# Editing a minibinder against a Bradyrhizobium repeat protein

Target, a tetratricopeptide repeat-containing protein from Bradyrhizobium yuanmingense: MLSPRDPFNYNAMLGLALAYHNAGKHADAAEWADKAVRAFPPFFFVGLGQAILCYVGAGRMDDARRLMTECLRQAPQWSRSTAVPPPWVSSPQLGAELMEAFVKAGLPD

Starting binder, 81 residues: SKSEYQLKINKIQEEYGKVVSDENLSLEEKIEKIKELLEKMKNIMKNAEGYPEEEKENGKLYYEFVKSDLAQYEKIDEKSQ

The two are predicted to dock like this:
Amino acid sequence: MLSPRDPFNYNAMLGLALAYHNAGKHADAAEWADKAVRAFPPFFFVGLGQAILCYVGAGRMDDARRLMTECLRQAPQWSRSTAVPPPWVSSPQLGAELMEAFVKAGLPD
Amino acid sequence: SKSEYQLKINKIQEEYGKVVSDENLSLEEKIEKIKELLEKMKNIMKNAEGYPEEEKENGKLYYEFVKSDLAQYEKIDEKSQ
């Protein structure tokens, strides 16, 4: 069994969360986001962005805001105008959805 | 040995966490240290022949994540100039 701290392991959990989110299965997406967040998420606001998206999709706004607060603690100057699309954003539509989720979670202008 | 690759990647993960969480580092200092870590990872991946494919894929995925985080920091820095 791979260690919970193994990047492959938590990346796989985030991948499942995103796949469930894209399929509209928001409760499952949030469950996998929970697992990824518990598995020792080093600061990868690119990776935490997947979890934030999944939490927003599931209506779990307290969890989404908590993760955004952590992102902003580690990068206080981060804002909408400085956001760069993560590599897992496969379409402009997903990119727009992600930015909307970040704003809902508290990403400043 | 086969596990040496994963141990090196794990050390990079620990160092990265310390860098981004360090309240005494400026944005510019974080960027420079993250670039140094990316170079270390590139060297580790170049010398990964013989290690399990799962470990090599893990290192590559982590490298891409850190590189994407760096792009976010660099965009912030660019706007601050």
């Amino acid at each position: 069994m791979l260690s919970p701290r193994d990047p492959f392991n938590y990346n796989a959990m985030l991948g499942l969360a995103l796949a469930y989110h894209n399929a509209g299965k928001h409760a499952d997406a949030a469950e996998w986001a929970d697992k990824a967040v518990r598995a020792f998420p080093p600061f990868f606001f690119v990776g935490l962005g997947q979890a934030i998206l999944c939490y927003v999709g599931a209506g779990r706004m307290d969890d989404a805001r908590r993760l955004m607060t952590e992102c902003l603690r580690q990068a206080p100057q981060w804002s909408r105008s400085t956001a760069v699309p993560p590599p897992w954003v496969s379409s402009p539509q997903l990119g727009a959805e992600l930015m909307e989720a970040f704003v809902k979670a508290g990403l400043p202008d | 040995s086969k596990s040496e690759y994963q141990l090196k990647i794990n050390k990079i993960q620990e160092e990265y966490g310390k860098v981004v969480s360090d309240e005494n580092l400026s944005l510019e200092e974080k960027i420079e240290k993250i670039k140094e870590l990316l170079e270390k990872m590139k060297n580790i991946m170049k010398n990964a022949e013989g290690y399990p494919e799962e470990e090599k894929e893990n290192g590559k995925l982590y490298y891409e994540f850190v590189k994407s985080d760096l792009a976010q920091y660099e965009k912030i820095d660019e706007k601050s100039q």

The site is largely hydrophobic and built mostly from loops. The binder's third helix runs from the target's Pro7–Asn11 stretch, across Phe44, Phe45 and Val46, to Trp78 and Val84. Its first helix covers target Phe43 and Phe44, and its second reaches target Gln74.

Every structure and outcome here is computed, with nothing measured at the bench. Each mutant is made from the best design so far, the working design, and replaces it only if predicted to bind better.

## 1. Y62F

With Y62F in place, the binder is predicted to match the working design, which stays. Binder Tyr62, on helix 3, lies against target Pro7 and Phe44, and phenylalanine keeps only Phe44. The hydroxyl and the Pro7 contact both seem dispensable.

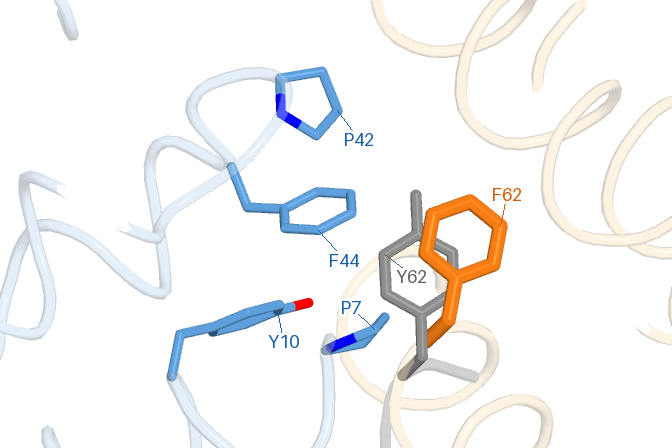
Y62F with target Pro7, Tyr10, Pro42 and Phe44, showing the old side chain in gray, the new in orange and target residues in blue. In every panel, a dashed line is a polar contact in that particular model; only those that persist from model to model count as bonds in the text.

## 2. V20S

After V20S, the modelled binder holds on about as tightly as the working design. On helix 1, serine trades valine's packing against target Phe43 for hydrogen bonds to that residue's backbone and to Gln74. Binder Tyr62 and Tyr73 lose contacts, perhaps offsetting any gain, and valine stays.

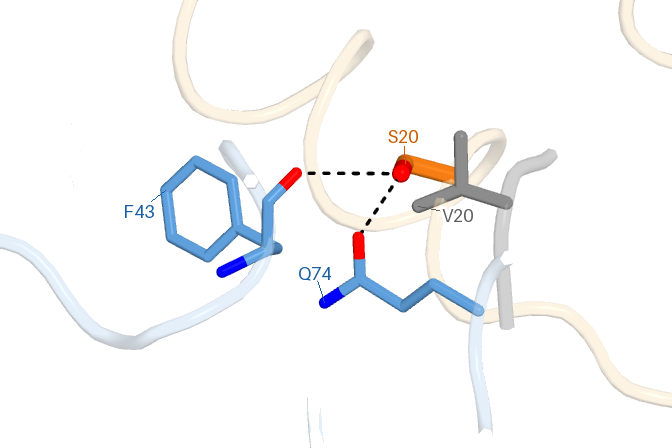
V20S with target Phe43 and Gln74.

## 3. D69Q

The D69Q mutant is expected to lose affinity. Binder Asp69, midway along helix 3, hydrogen-bonds to the backbone of target Phe45 and Val46. Glutamine bonds to the Phe44 backbone instead, and binder Val20 and Tyr62 lose their packing. A short carboxylate probably meets those backbone amides better than a longer, neutral side chain.

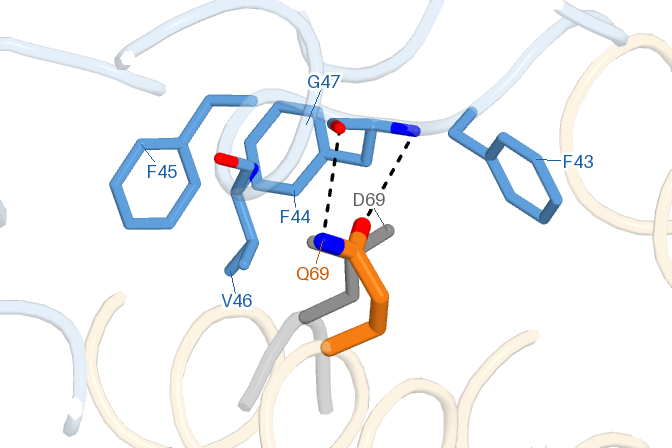
D69Q with target Phe43 through Gly47.

## 4. D69M

In silico, D69M looks like a downgrade. The mutant cannot be placed on the target with confidence. Methionine might seem suited to such greasy surroundings, but it cannot replace aspartate's hydrogen bonds to the target backbone, which is the likely cost.

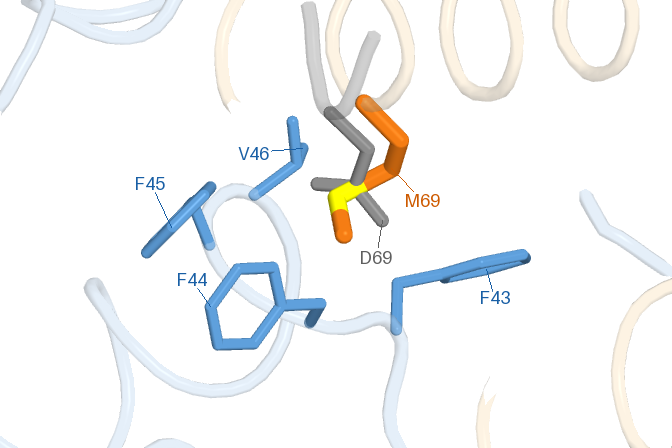
D69M with target Phe43 through Val46.

## 5. Y16F, N58D and Q72H

The Y16F, N58D, Q72H mutant is predicted to bind less well and is dropped. Binder Phe16 keeps target Phe44 but loses Phe43, and Asp58 gives up asparagine's hold on target Phe8. Binder His72 retains the backbone bond to target Val84 but only packs against Trp78, where glutamine made a hydrogen bond. Any of these losses could be responsible.

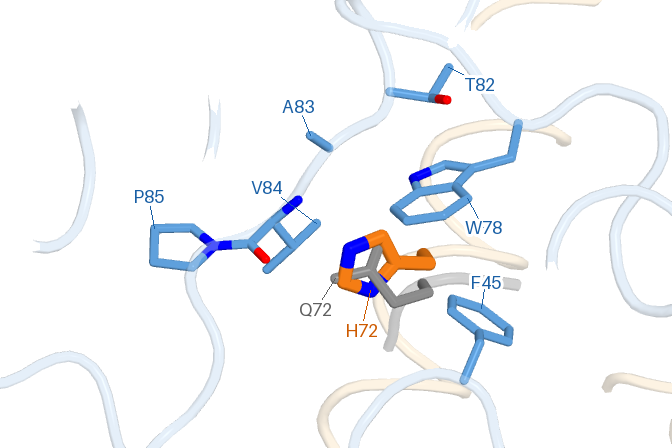
Q72H with target Phe45, Trp78, Ala83 and Val84.

## 6. K30S, Y62M and V66Y

With K30S, Y62M and V66Y in place, predicted binding falls far below the working design's. No reliable pose emerges. Serine is probably too short for binder Lys30's bond from helix 2 to the target Gln74 backbone, while the other edits reshape the packing around target Phe44.

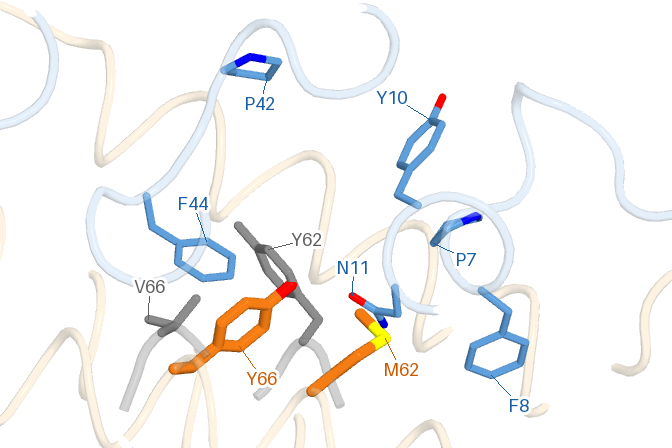
Y62M and V66Y with target Pro7, Tyr10, Pro42 and Phe44.

## 7. Y16D, F65M and D69F

After Y16D, F65M and D69F, the binder is expected to hold far more loosely. Its position becomes uncertain. Two binder rings that lay on target Phe44 are gone, along with Asp69's hydrogen bonds. The single edits at 69 make that loss a suspect, though not the only one.

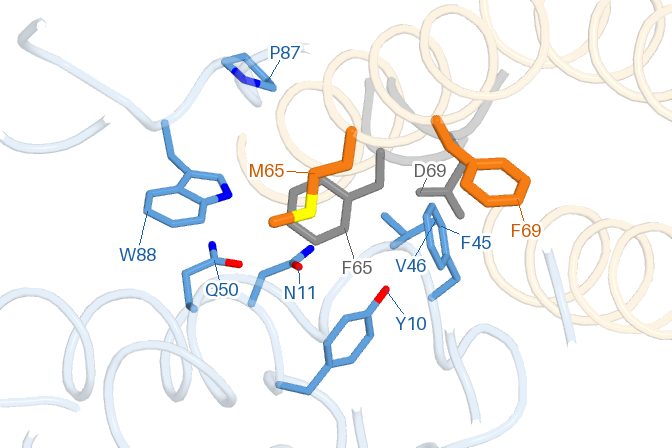
D69F and F65M with target Tyr10, Asn11, Phe45 and Val46.

## 8. G17R, S21R and Q72Y

The G17R, S21R, Q72Y mutant is predicted to gain a great deal of affinity and becomes the working design. On helix 1, Arg17 reaches target Pro42, which glycine did not. Binder Arg21, replacing a serine that only grazed target Arg73, packs against that residue despite their like charges and forms a salt bridge with Glu70.

On helix 3, Tyr72 keeps the bond to the target Val84 backbone and the contacts with Phe45 and Trp78, while adding Val46 and Pro86. A broad ring plausibly fills this hydrophobic hollow better than glutamine, but the edits share the credit.

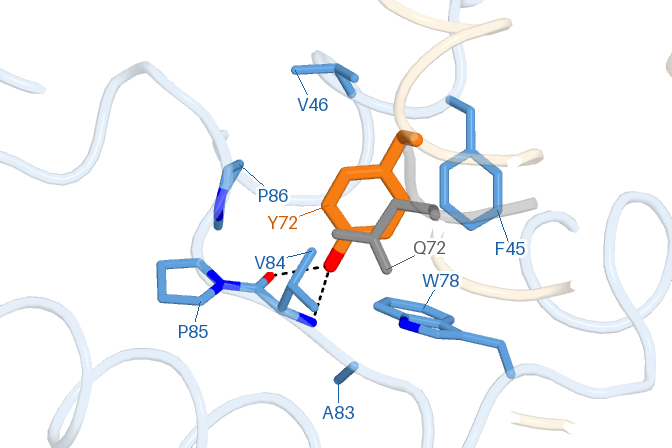
Q72Y with target Phe45, Val46, Trp78, Val84 and Pro86.

## 9. R21N, L61M and K79Y

Computationally, R21N with L61M and K79Y looks like a severe downgrade. The model finds no convincing pose. Asparagine cannot keep the salt bridge to target Glu70, and the other edits alter binder residues resting on target Pro7 and Phe8 (Leu61) and on Thr82 and Val84 (Lys79). Their effects cannot be separated.

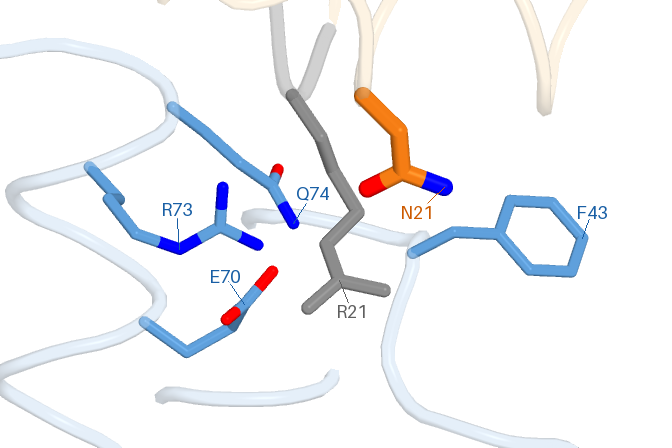
R21N with target Phe43, Glu70, Arg73 and Gln74.

## 10. I76V

The I76V mutant is set aside, with weaker predicted binding. Binder Ile76, late in helix 3, touches target Phe45, Gln77 and Trp78. Valine is one carbon smaller and no longer reaches Phe45, suggesting that this small piece of hydrophobic packing matters.

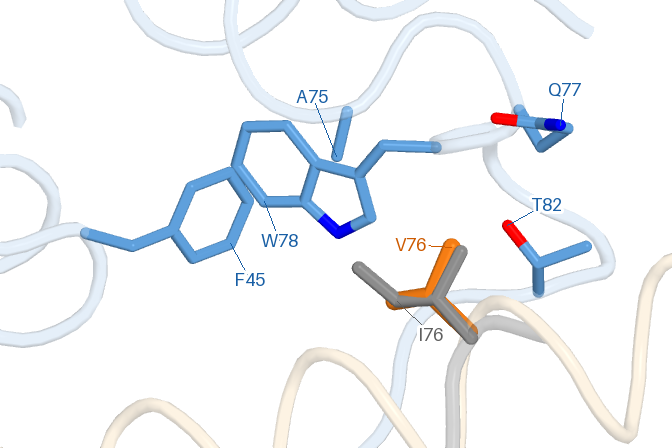
I76V with target Phe45, Gln77 and Trp78.

## 11. K75L

With K75L in place, the modelled binder underperforms the working design. Both lysine and leucine rest on target Val84, and binder Tyr16 even regains target Phe43, so the contacts do not explain the decline.

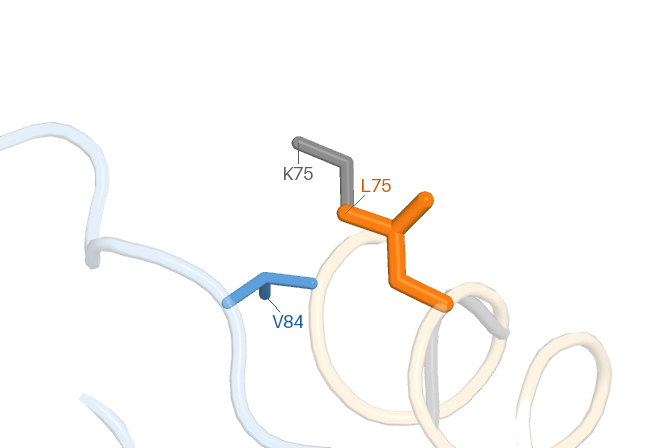
K75L with target Val84.

## 12. S68V, D69E and S80N

After S68V, D69E and S80N, the computed grip is much looser. There is no trustworthy pose. Binder Ser68 only brushed target Val46 and Pro87, and Ser80 lay against Gln77. Glutamate keeps the charge at 69 but may be too long for the backbone bonds, although it is not tested alone.

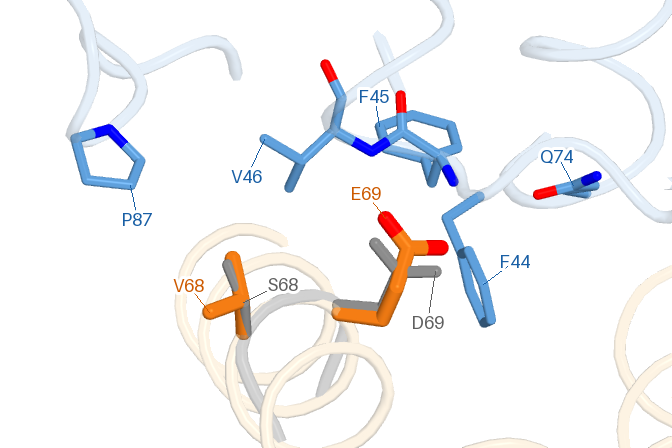
D69E and S68V, overlaid on the earlier pose, with target Phe44, Phe45, Val46 and Pro87.

## 13. R21E, V66R and D69F

The R21E, V66R, D69F mutant is expected to lose much of its affinity. No dependable placement is found, and each edit offers a possible reason. Binder Glu21 would face the like charge of target Glu70, Arg66 puts a bulky cation near target Phe44, and Phe69 cannot make aspartate's hydrogen bonds.

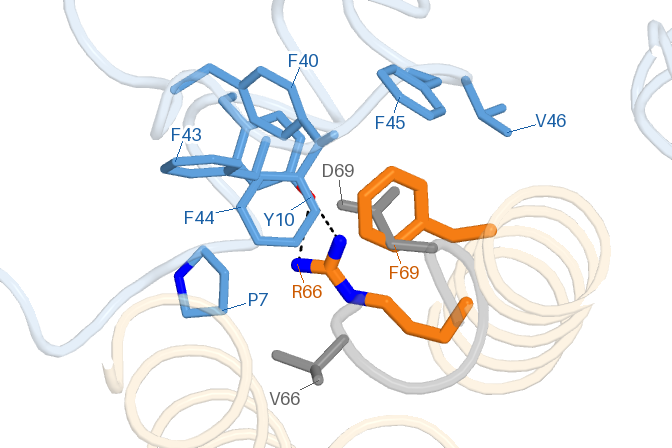
D69F and V66R with target Phe43 through Val46.

## 14. N58Y, Y72H and I76Q

In the model, N58Y with Y72H and I76Q is a large step down. The binding mode is left unresolved. Binder positions 72 and 76 both cover target Phe45 and Trp78, and making them more polar probably weakens that packing. Tyrosine at 58 also adds bulk beside target Pro7.

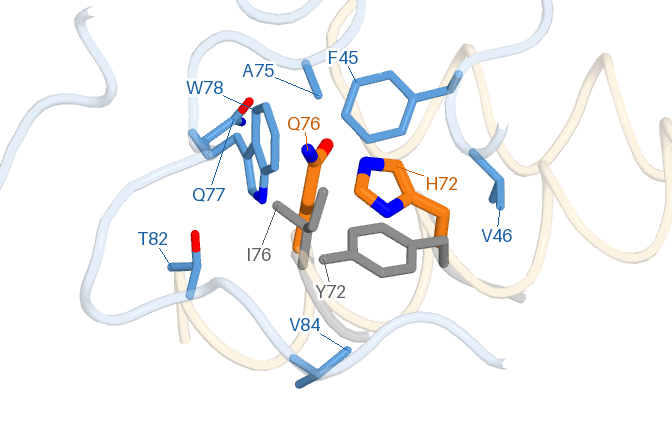
Y72H and I76Q, overlaid on the earlier pose, with target Phe45, Val46, Trp78 and Val84.

## 15. F65N

The F65N mutant is predicted to bind better and becomes the working design. Binder Phe65, on helix 3, packed against target Pro7, Tyr10, Asn11 and Phe44. Asparagine still touches Phe44 and now hydrogen-bonds to Asn11, while binder Lys79 gains a bond to the target Ala83 backbone. Pairing amide with amide may suit this spot better than covering Asn11 with a ring.

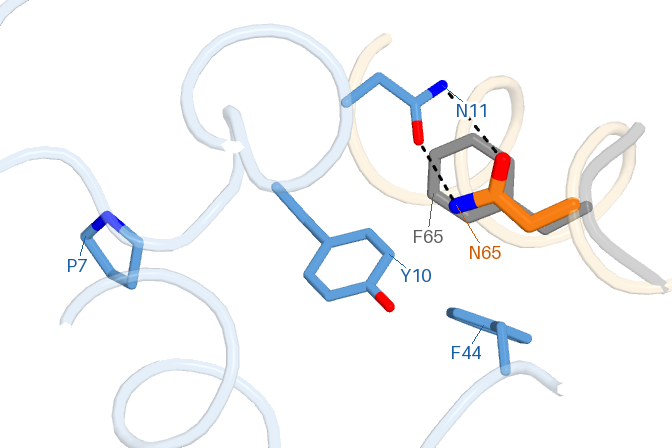
F65N with target Pro7, Tyr10, Asn11 and Phe44.

## 16. Y16L, V66I and Y72K

With Y16L, V66I and Y72K in place, the binder is predicted to fall well short of the working design. It lacks a credible pose. Lysine brings a charge to the hollow between target Phe45 and Val84, a plausible cause, but the other edits also change the binder surface facing target Phe44.

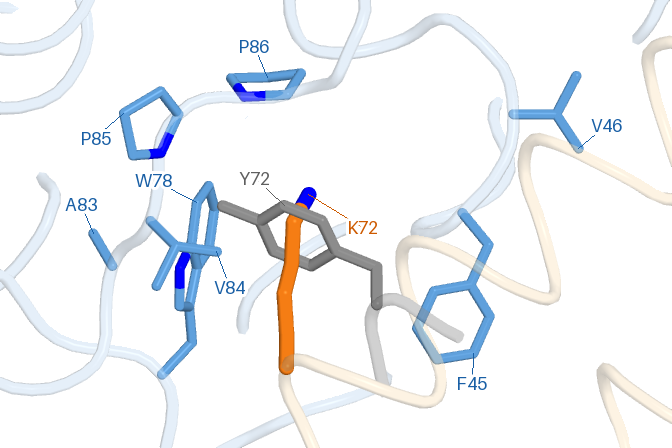
Y72K with target Phe45, Val46, Trp78, Val84 and Pro86.

## 17. L27Q, D69Y and Y73V

After L27Q, D69Y and Y73V, the binder's expected hold is far weaker. Again the pose is uncertain. Besides losing Asp69, the binder gives up the Tyr73 ring against target Phe45, Gln74 and Ala75, and the Leu27 side chain against Gln77. Each could contribute.

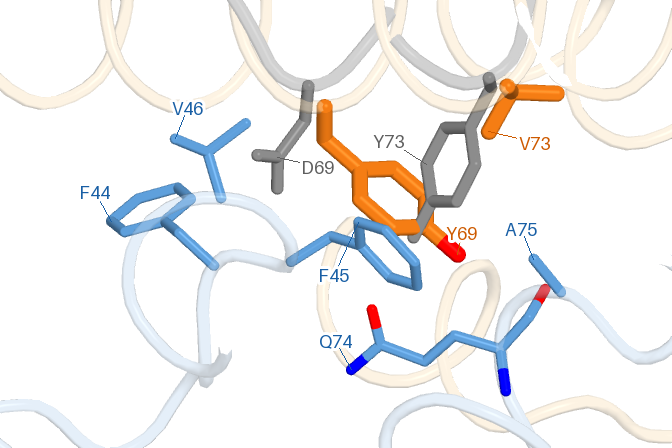
D69Y and Y73V, overlaid on the earlier pose, with target Phe45, Val46, Gln74 and Ala75.

## 18. R17W, V66G and Y73F

The R17W, V66G, Y73F mutant is predicted to gain affinity and is carried forward. Binder Arg17 had by now lost steady contact, whereas tryptophan packs on target Pro42, a natural partner for an aromatic ring. Binder Phe73 keeps target Phe45 and Ala75 but gives up tyrosine's bond to Gln74. Gly66, like valine, only skims target Phe44. The tryptophan is an appealing explanation, but no mutant isolates it.

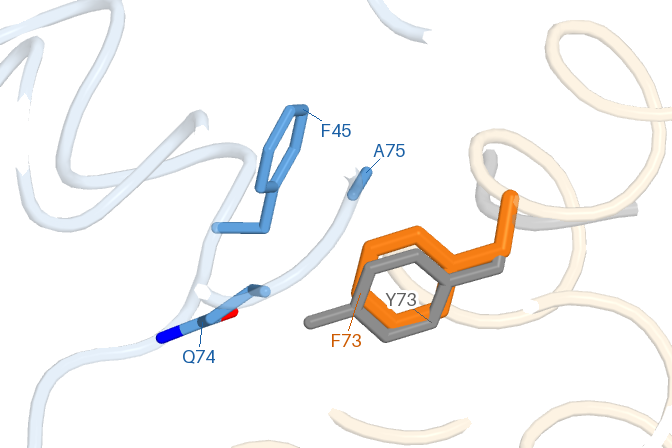
Y73F with target Phe45, Gln74 and Ala75.

## 19. R21D

Checked in silico, R21D looks like a downgrade. Binder Arg21 pairs with target Glu70 while sitting near Arg73. Aspartate reverses this, forming a salt bridge with Arg73 and approaching the like charge of Glu70. The pairing with Glu70 seems more valuable, perhaps because the long arginine also packs against both residues.

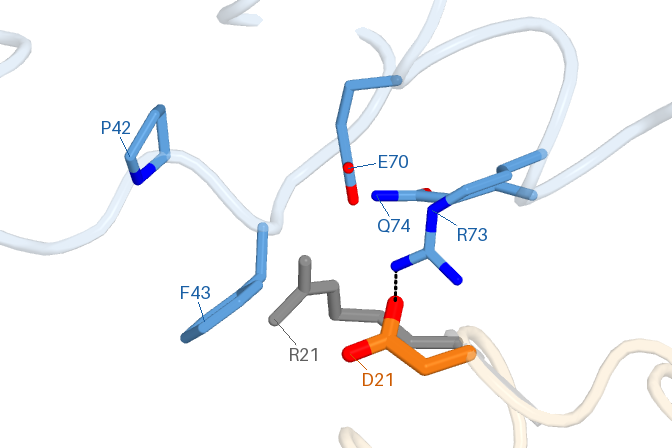
R21D with target Glu70, Arg73 and Gln74.

## What the target wants

The best design is mutant 18, which differs from the start by G17W, S21R, F65N, V66G, Q72Y and Y73F. It has a confidently modelled interface and far stronger predicted binding than the starting binder.

Final binder: SKSEYQLKINKIQEEYWKVVRDENLSLEEKIEKIKELLEKMKNIMKNAEGYPEEEKENGKLYYENGKSDLAYFEKIDEKSQ

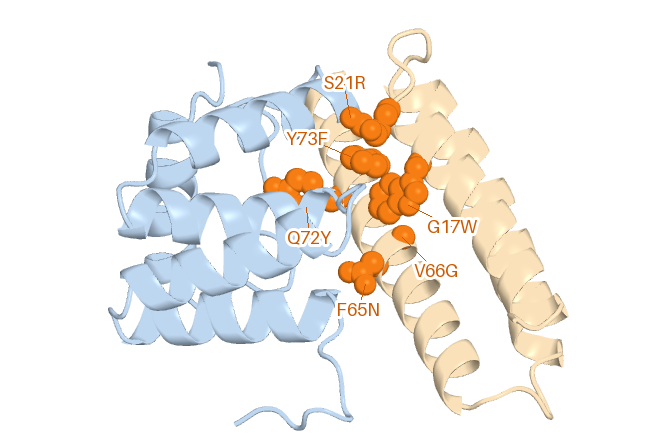
The final complex, with the target pale blue, the binder pale orange and side chains that differ from the start as orange spheres.

The predictions favor a third helix that combines well-placed polar groups with hydrophobic packing. Binder position 69 wants aspartate for the backbone of target Phe45 and Val46, and position 65 prefers asparagine to phenylalanine beside target Asn11. Binder Tyr72, Phe73 and Ile76 enclose target Phe45, while Tyr16 and an aromatic residue at 62 cover Phe44. On helix 1, the favored design has arginine at 21 facing target Glu70 and tryptophan at 17 on Pro42. The evidence for Trp17, Tyr72 and Phe73 comes only from combined edits.

The predictions argue against longer or bulkier residues at binder position 69, an acid at 21, valine at 76 and leucine at 75. With less certainty, they also disfavor histidine or lysine in place of the tyrosine at 72.